# Designing a Nanobody Surface for a Bacterial FAS1 Domain

The target is a FAS1 domain-containing protein from bacteria, and the binder is a nanobody of 121 residues. FAS1 domains are an ancient family, often linked to cell adhesion. All structures and outcomes below come from computation, and no binding has been measured in the laboratory.

Target sequence: MKNLILTSALLLSGSAFAGGGSMVPSGNTIASIVANDPNFSTLLAAVQAAGLVDTLNSAGPFTVFAPTNAAFAKIPEADLNALLNDPAQLKALLLYHVVPGRVTAAQVTKLTSAKTVNGANINVSTSGGMVMINDATVTKADVRASNGVIHVIDTVLMP

Starting binder sequence: QVQLVESGGGLVQAGGSLRLSCAASGFTFSNGIMAWYRQAPGKEREWVAAIVLGLDFTRYADSVKGRFTISRDNAKNTVYLQMNSLKPEDTAVYYCNVYYSTGYGPGEDYWGQGTQVTVSA

Both chains are numbered sequentially, so binder numbers will not match standard antibody schemes.

## The target site

The site mixes greasy patches with positive charge. In the starting model, CDR1 residue Ile33 rests on target Pro100 and Val117. In CDR2, Val52 also meets Val117, Leu55 touches target Thr55, and Phe57 covers Lys91, Ala92 and Leu95. The side chain of Arg59 hydrogen-bonds to the backbone of target Asn118.

CDR3 covers the other side. Tyr99 lies against target Pro100 and Lys115, Pro106 meets Leu111, and Asp109 forms a salt bridge with Lys115. Gly103 and Gly105 pair backbone to backbone with target Arg102. Framework residue Tyr37 adds a hydrogen bond to Lys115.

## CDR1 and CDR3 around Pro100 and Arg102

Trial 1 is I33R, made in the starting design. It replaces the greasy CDR1 side chain that rests on target Pro100 and Val117 with a long, positive one. The I33R variant's engagement with the target likely fades, and by a wide margin, so the start remains the best design so far. The model finds no placement it trusts, so contacts cannot explain the drop.

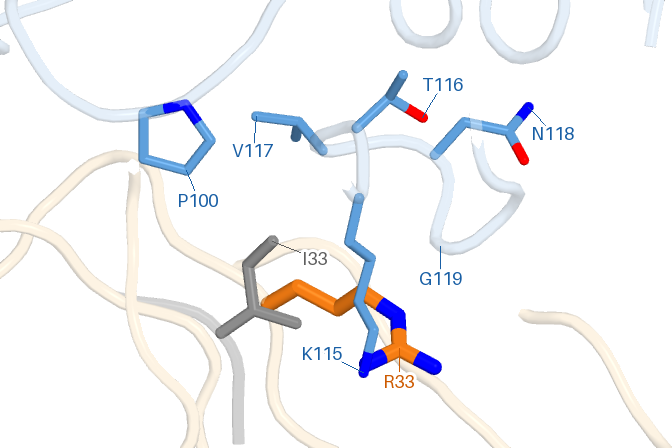
I33R, with the old side chain in gray, the new one in orange, and target residues including Pro100, Lys115 and Val117 in blue. Here and below, any dashes link polar atoms that lie close in one sampled model; the text follows the consensus of the predictions, so the two can differ.

Trial 2 is G107I. Gly107, in CDR3, has only a slight contact with target Pro100. G107I is predicted to be strongly unfavorable for binding, and the start is kept. No dependable pose emerges; a bulky side chain may simply be too large for this spot.

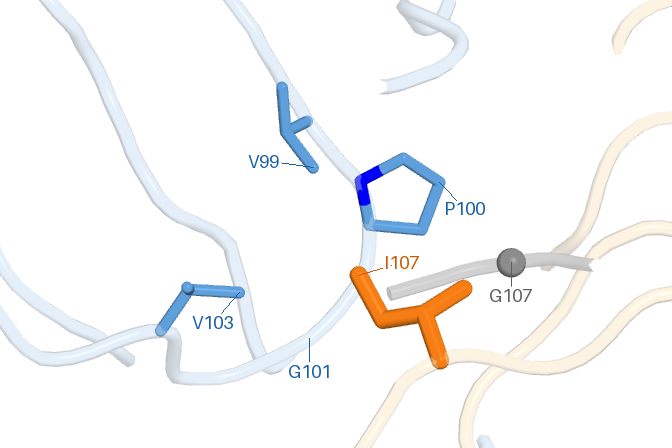
G107I, drawn with target residues Val99, Pro100, Gly101 and Val103.

Trial 3 is G105R, at a CDR3 glycine whose backbone pairs with that of target Arg102. Here's my read on G105R: probably a large loss in affinity. The start stands. Again the model commits to no pose, though placing a positive side chain near positive Arg102 is a plausible problem.

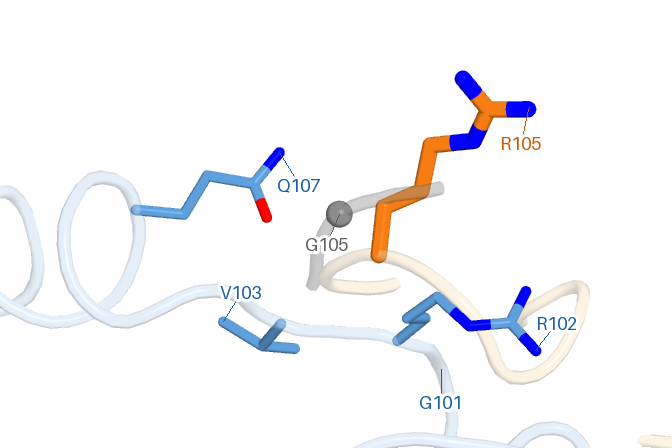
G105R, laid onto the earlier design's pose, with target residues Gly101, Arg102, Val103 and Gln107.

Trial 4 is Y104D. In the start, Tyr104 of CDR3 only grazes target Arg102 and Gln107. Bottom line on Y104D: improved binding, as predicted by the model. It becomes the best design so far. Asp104 now forms a salt bridge with Arg102, and that pairing of opposite charges is the likely reason.

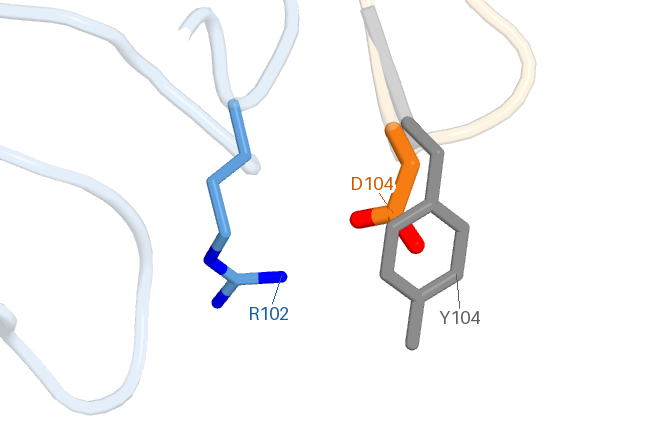
Y104D, drawn with target residue Arg102.

Trial 5 is N97M. Asn97, at the base of CDR3, makes a marginal contact with target Lys115. The N97M variant's engagement with the target likely fades, so the Y104D design is retained. Met97 has the same marginal contact, which leaves the result largely unexplained; a greasy side chain may suit the neighborhood of a charged lysine less well.

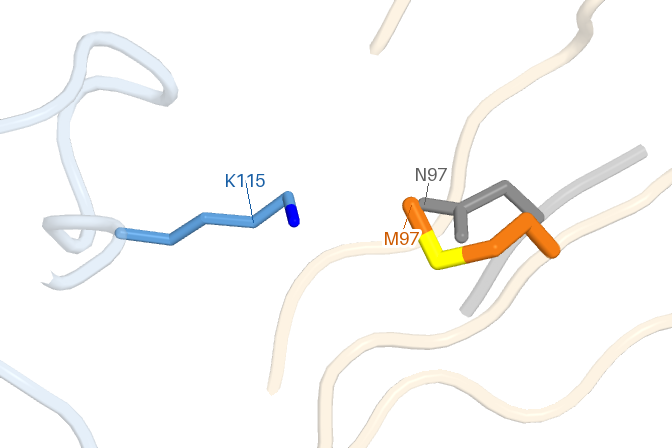
N97M, drawn with target residue Lys115.

## CDR2 and CDR1 beside Val117

Trial 6 is G54F. Gly54, in CDR2, has no lasting contact with the target. G54F is predicted to be favorable for binding, and it joins Y104D in the best design so far. Phe54 covers target Phe62 and Val117, and the backbone of binder Asp56 gains a hydrogen bond to Lys91. The new greasy contact probably helps.

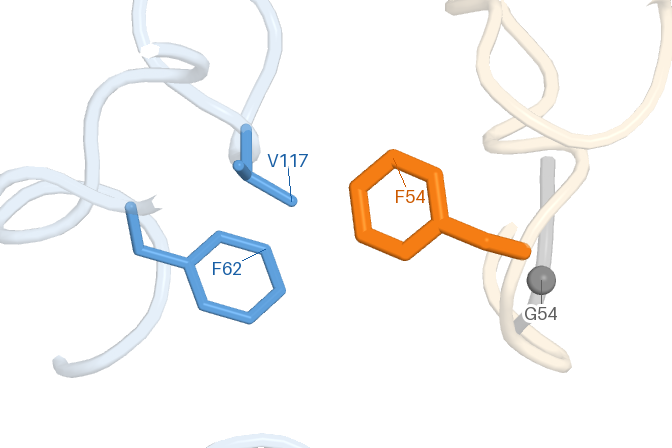
G54F, drawn with target residues Phe62 and Val117.

Trial 7 is I33R again, now in a binder that carries Asp104 and Phe54. Ile33 still sits against target Pro100 and Val117. Here's my read on I33R: probably a gain in affinity this time, and the mutation is kept. Arg33 leans on Gly119 but lies near Lys115, a like charge that should not help by itself. Hydrogen bonds from Tyr37 and Asn97 to Lys115, and from the Asp56 backbone to Lys91, disappear. Meanwhile Asn31 settles against Gly60 and Phe62 and hydrogen-bonds to the backbone of Pro61. Those new CDR1 contacts may account for the gain.

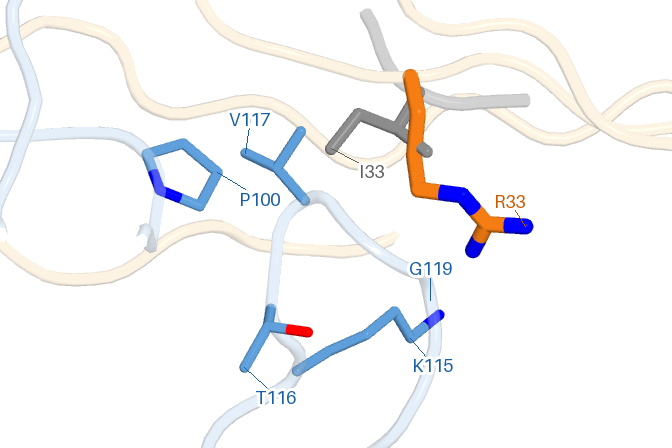
I33R in the later design, drawn with target residues including Pro100, Lys115, Val117 and Gly119.

## CDR3 at Pro100, CDR2 at Lys91, CDR1 at Gly60

Trial 8 is S101F. Ser101 is a small CDR3 residue resting on target Pro100. Bottom line on S101F: much poorer binding is predicted, and the best design so far is unchanged. The model gives no reliable pose. Phenylalanine is far larger than serine, and size is the likely trouble.

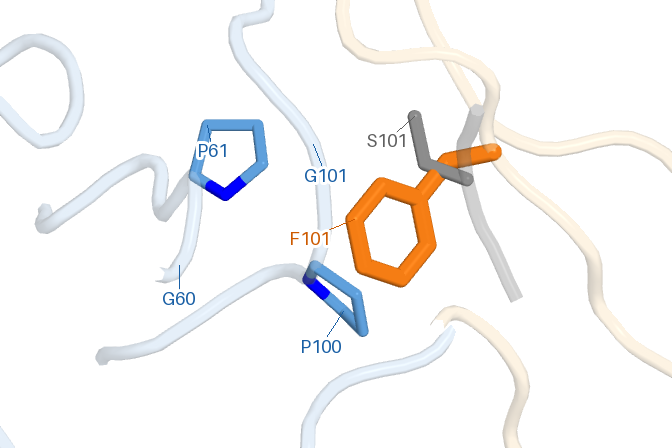
S101F, drawn with target residues Gly60, Pro61, Pro100 and Gly101.

Trial 9 is S101D, at the same serine beside Pro100. The S101D variant's engagement with the target likely fades, again severely, and serine stays. No trustworthy pose is found here either. Aspartate is only modestly larger than serine, so the room at this position may be very limited.

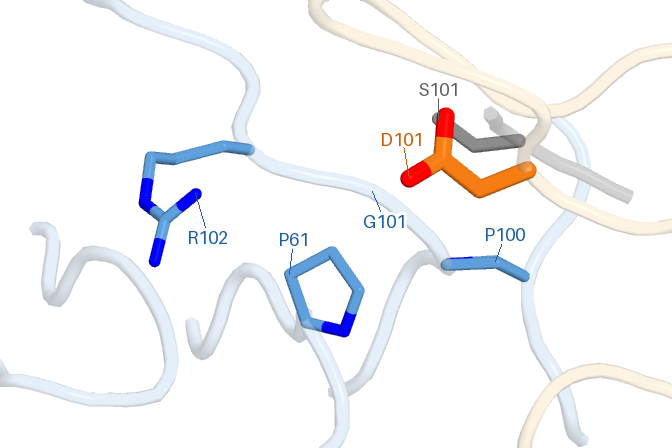
S101D, drawn with target residues Pro61, Pro100, Gly101 and Arg102.

Trial 10 is F57E. Phe57 of CDR2 lies over target Lys91, Ala92 and Leu95. F57E is predicted to be unfavorable for binding, so Phe57 remains. Glu57 does form a salt bridge with Lys91, and the Arg59 side chain regains its hydrogen bond to the Asn118 backbone. But contact with Ala92 and Leu95 is gone, and losing that greasy surface probably costs more.

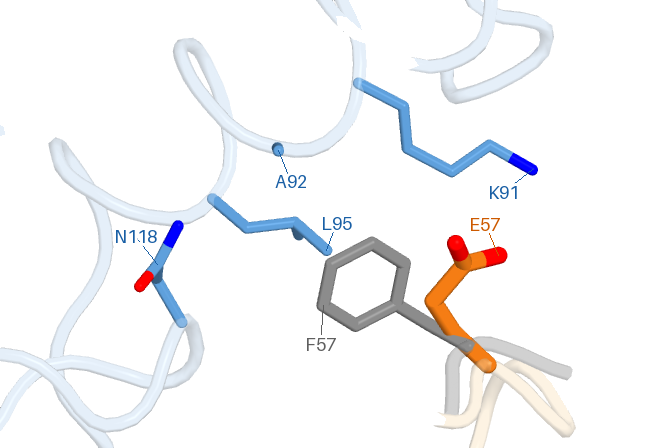
F57E, drawn with target residues Lys91, Ala92, Leu95 and Asn118.

Trial 11 is N31Y. Asn31 of CDR1 touches target Gly60, Pro61, Phe62 and Pro100, and its side chain hydrogen-bonds to the Pro61 backbone. Here's my read on N31Y: probably a loss in affinity, which leaves asparagine in place. Tyr31 keeps most of these contacts and adds a hydrogen bond to the Gly101 backbone. Elsewhere, however, Asp104 loses its salt bridge with Arg102, a likely cause of the decline.

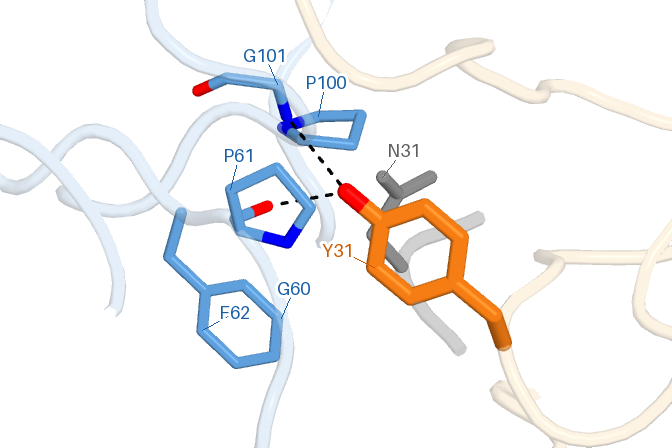
N31Y, drawn with target residues Gly60, Pro61, Phe62, Pro100 and Gly101.

Trial 12 is G107A, returning to the CDR3 glycine that only brushes target Pro100. Bottom line on G107A: improved binding, by prediction, and it is added to the best design so far. Ala107 rests properly on Pro100, and the Asp56 backbone recovers its hydrogen bond to Lys91. A single methyl group probably adds greasy contact without demanding much space.

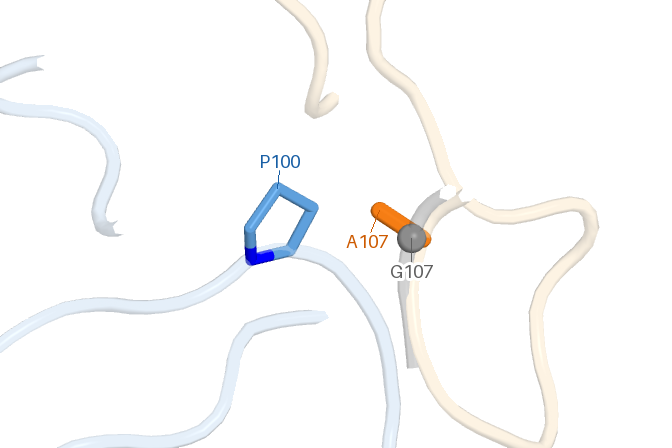
G107A, drawn with target residue Pro100.

Trial 13 is S101Y, once more at the serine on Pro100. The S101Y variant's engagement with the target likely fades sharply, and the G107A design holds its place. No credible pose appears. Tyrosine brings a hydroxyl group as serine does, but also a large ring, so size again looks like the likely obstacle.

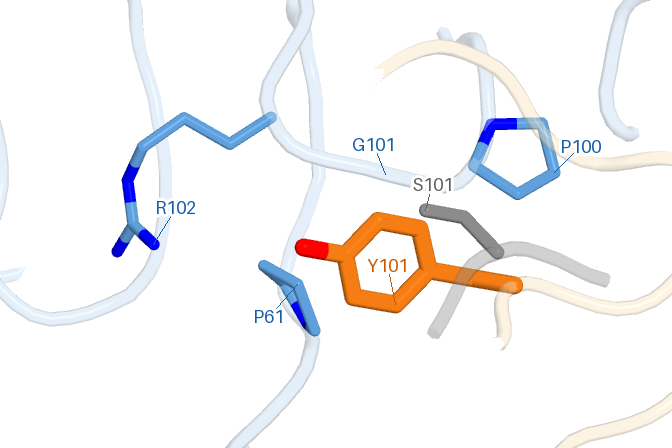
S101Y, drawn with target residues Pro61, Pro100, Gly101 and Arg102.

## The three loops from Thr55 to Lys115

Trial 14 pairs two mutations, F54I and Y99I. Phe54 covers target Thr55, Phe62 and Val117. Tyr99 lies on Pro100 and Lys115, and its side chain hydrogen-bonds to the Lys115 backbone. Together, F54I and Y99I are predicted to be strongly unfavorable for binding, and neither is kept. Ile54 shifts to Thr55 and Ser58, while Ile99 keeps only Lys115. Both positions lose aromatic contact, but the trial cannot say which loss matters more.

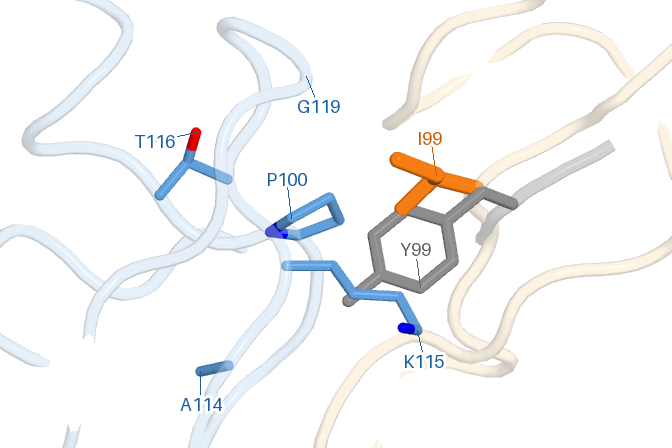
Y99I from the paired trial, drawn with target residues including Pro100, Ala114, Lys115 and Gly119.

Trial 15 is F54E, at the same CDR2 phenylalanine. Here's my read on F54E: probably a loss in affinity, so Phe54 stays. Glu54 holds no stable contact with the target, and the Asp56 backbone hydrogen bond to Lys91 is lost too. A charged side chain is likely a poor match for a patch that includes Phe62 and Val117.

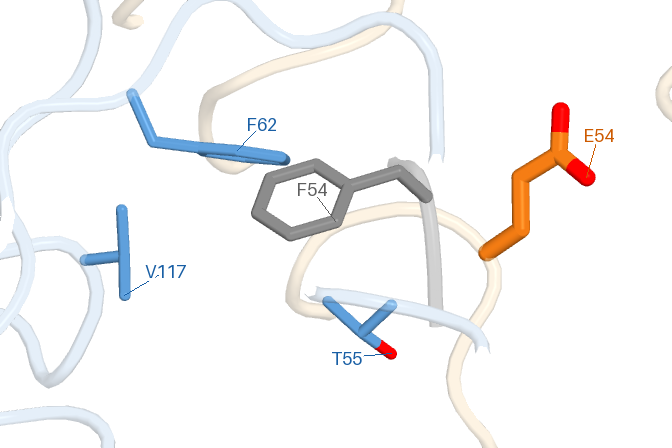
F54E, drawn with target residues Thr55, Phe62 and Val117.

Trial 16 pairs G32A with L55V. Gly32 of CDR1 has no lasting target contact, and binder Leu55 touches target Thr55 and Leu95. Bottom line on G32A with L55V: improved binding is predicted, and both enter the best design so far. Ala32 still touches nothing, and Val55 keeps only Thr55. Nearby, Ser30 settles on Gly60 and Tyr37 regains its hydrogen bond to Lys115. These may help, but the credit cannot be divided between the two mutations.

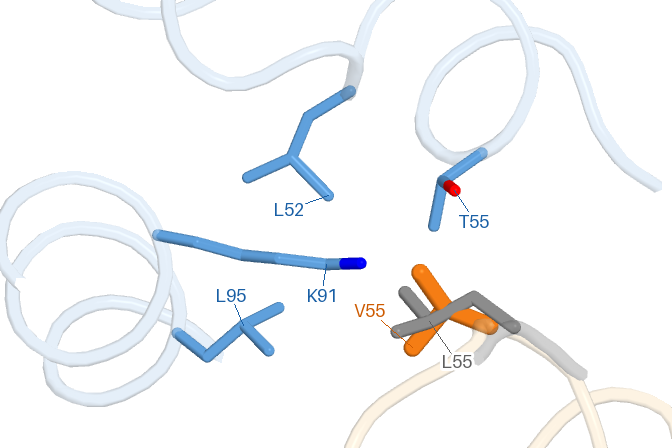
L55V from the paired trial, drawn with target residues Leu52, Thr55, Lys91 and Leu95.

Trial 17 is S101N, at the CDR3 serine on Pro100. The S101N variant's engagement with the target likely fades by a large margin, and serine survives. Asn101 makes only faint contact with Pro61 and Gly101, while Ser30 and Asn31 both let go of Gly60. Even this modest increase in size seems to be poorly tolerated.

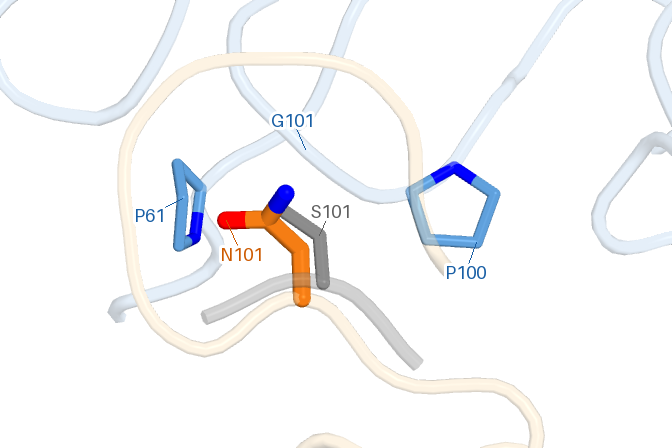
S101N, drawn with target residues Pro61, Pro100 and Gly101.

Trial 18 is R33I, restoring the original CDR1 residue where Arg33 sits near like-charged Lys115. R33I is predicted to be neutral for binding, so the design with Arg33 is kept. Ile33 rests on Val117 and removes the charge clash, yet no net benefit appears. The contacts do not show what offsets it.

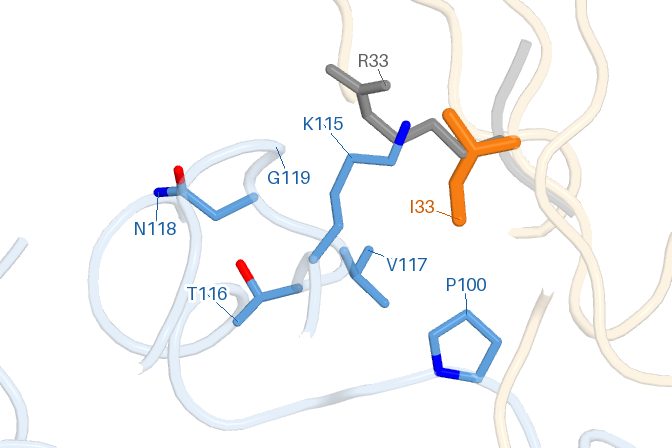
R33I, drawn with target residues including Pro100, Lys115, Val117 and Gly119.

The overall best is therefore the design from trial 16, predicted to bind far better than the start. It carries G32A, I33R, G54F, L55V, Y104D and G107A.

Final binder sequence: QVQLVESGGGLVQAGGSLRLSCAASGFTFSNARMAWYRQAPGKEREWVAAIVLFVDFTRYADSVKGRFTISRDNAKNTVYLQMNSLKPEDTAVYYCNVYYSTGDGPAEDYWGQGTQVTVSA

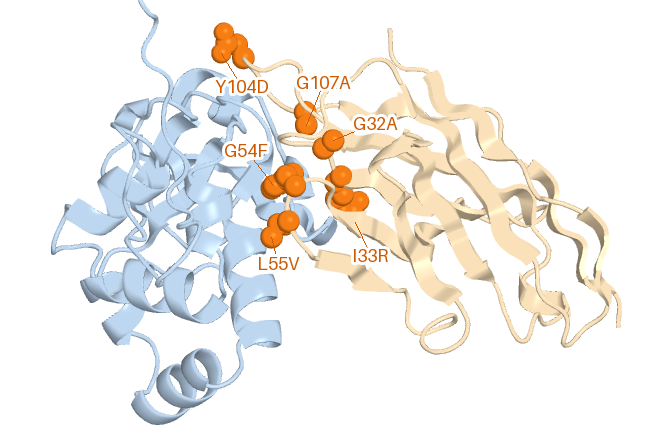
The whole final complex, with the target in pale blue, the binder in pale orange, and side chains that differ from the start as orange spheres.

## What this target wants from a binder

The predictions favor greasy, aromatic side chains in CDR2. Phe54 covers target Thr55, Phe62 and Val117, and Phe57 reaches Ala92 and Leu95. Glutamate is predicted to be worse at either position, even when it finds Lys91 as a partner.

In CDR3, they favor a negative charge at position 104 to meet target Arg102. Asp109 makes a similar pairing with Lys115, though it was never varied. Along Pro100, small residues are preferred: serine at 101, where all four larger replacements are predicted to be far worse, and alanine at 107, where isoleucine fared badly in the starting design. Position 105 is best left as glycine, since arginine there is strongly disfavored. Tyr99 appears worth keeping, but it was only changed together with Phe54.

In CDR1, asparagine at 31 is favored over tyrosine beside Gly60 and Phe62. Position 33 depends on its surroundings: arginine looks very poor in the start, helpful later, and about equal to isoleucine in the final design. The benefit of Ala32 and Val55 is known only for the pair.

What to avoid, then, is bulk against Pro100, charge in place of the CDR2 aromatics, and added positive charge beside Arg102. A mutation that fails in one design may also deserve another look after its neighbors change.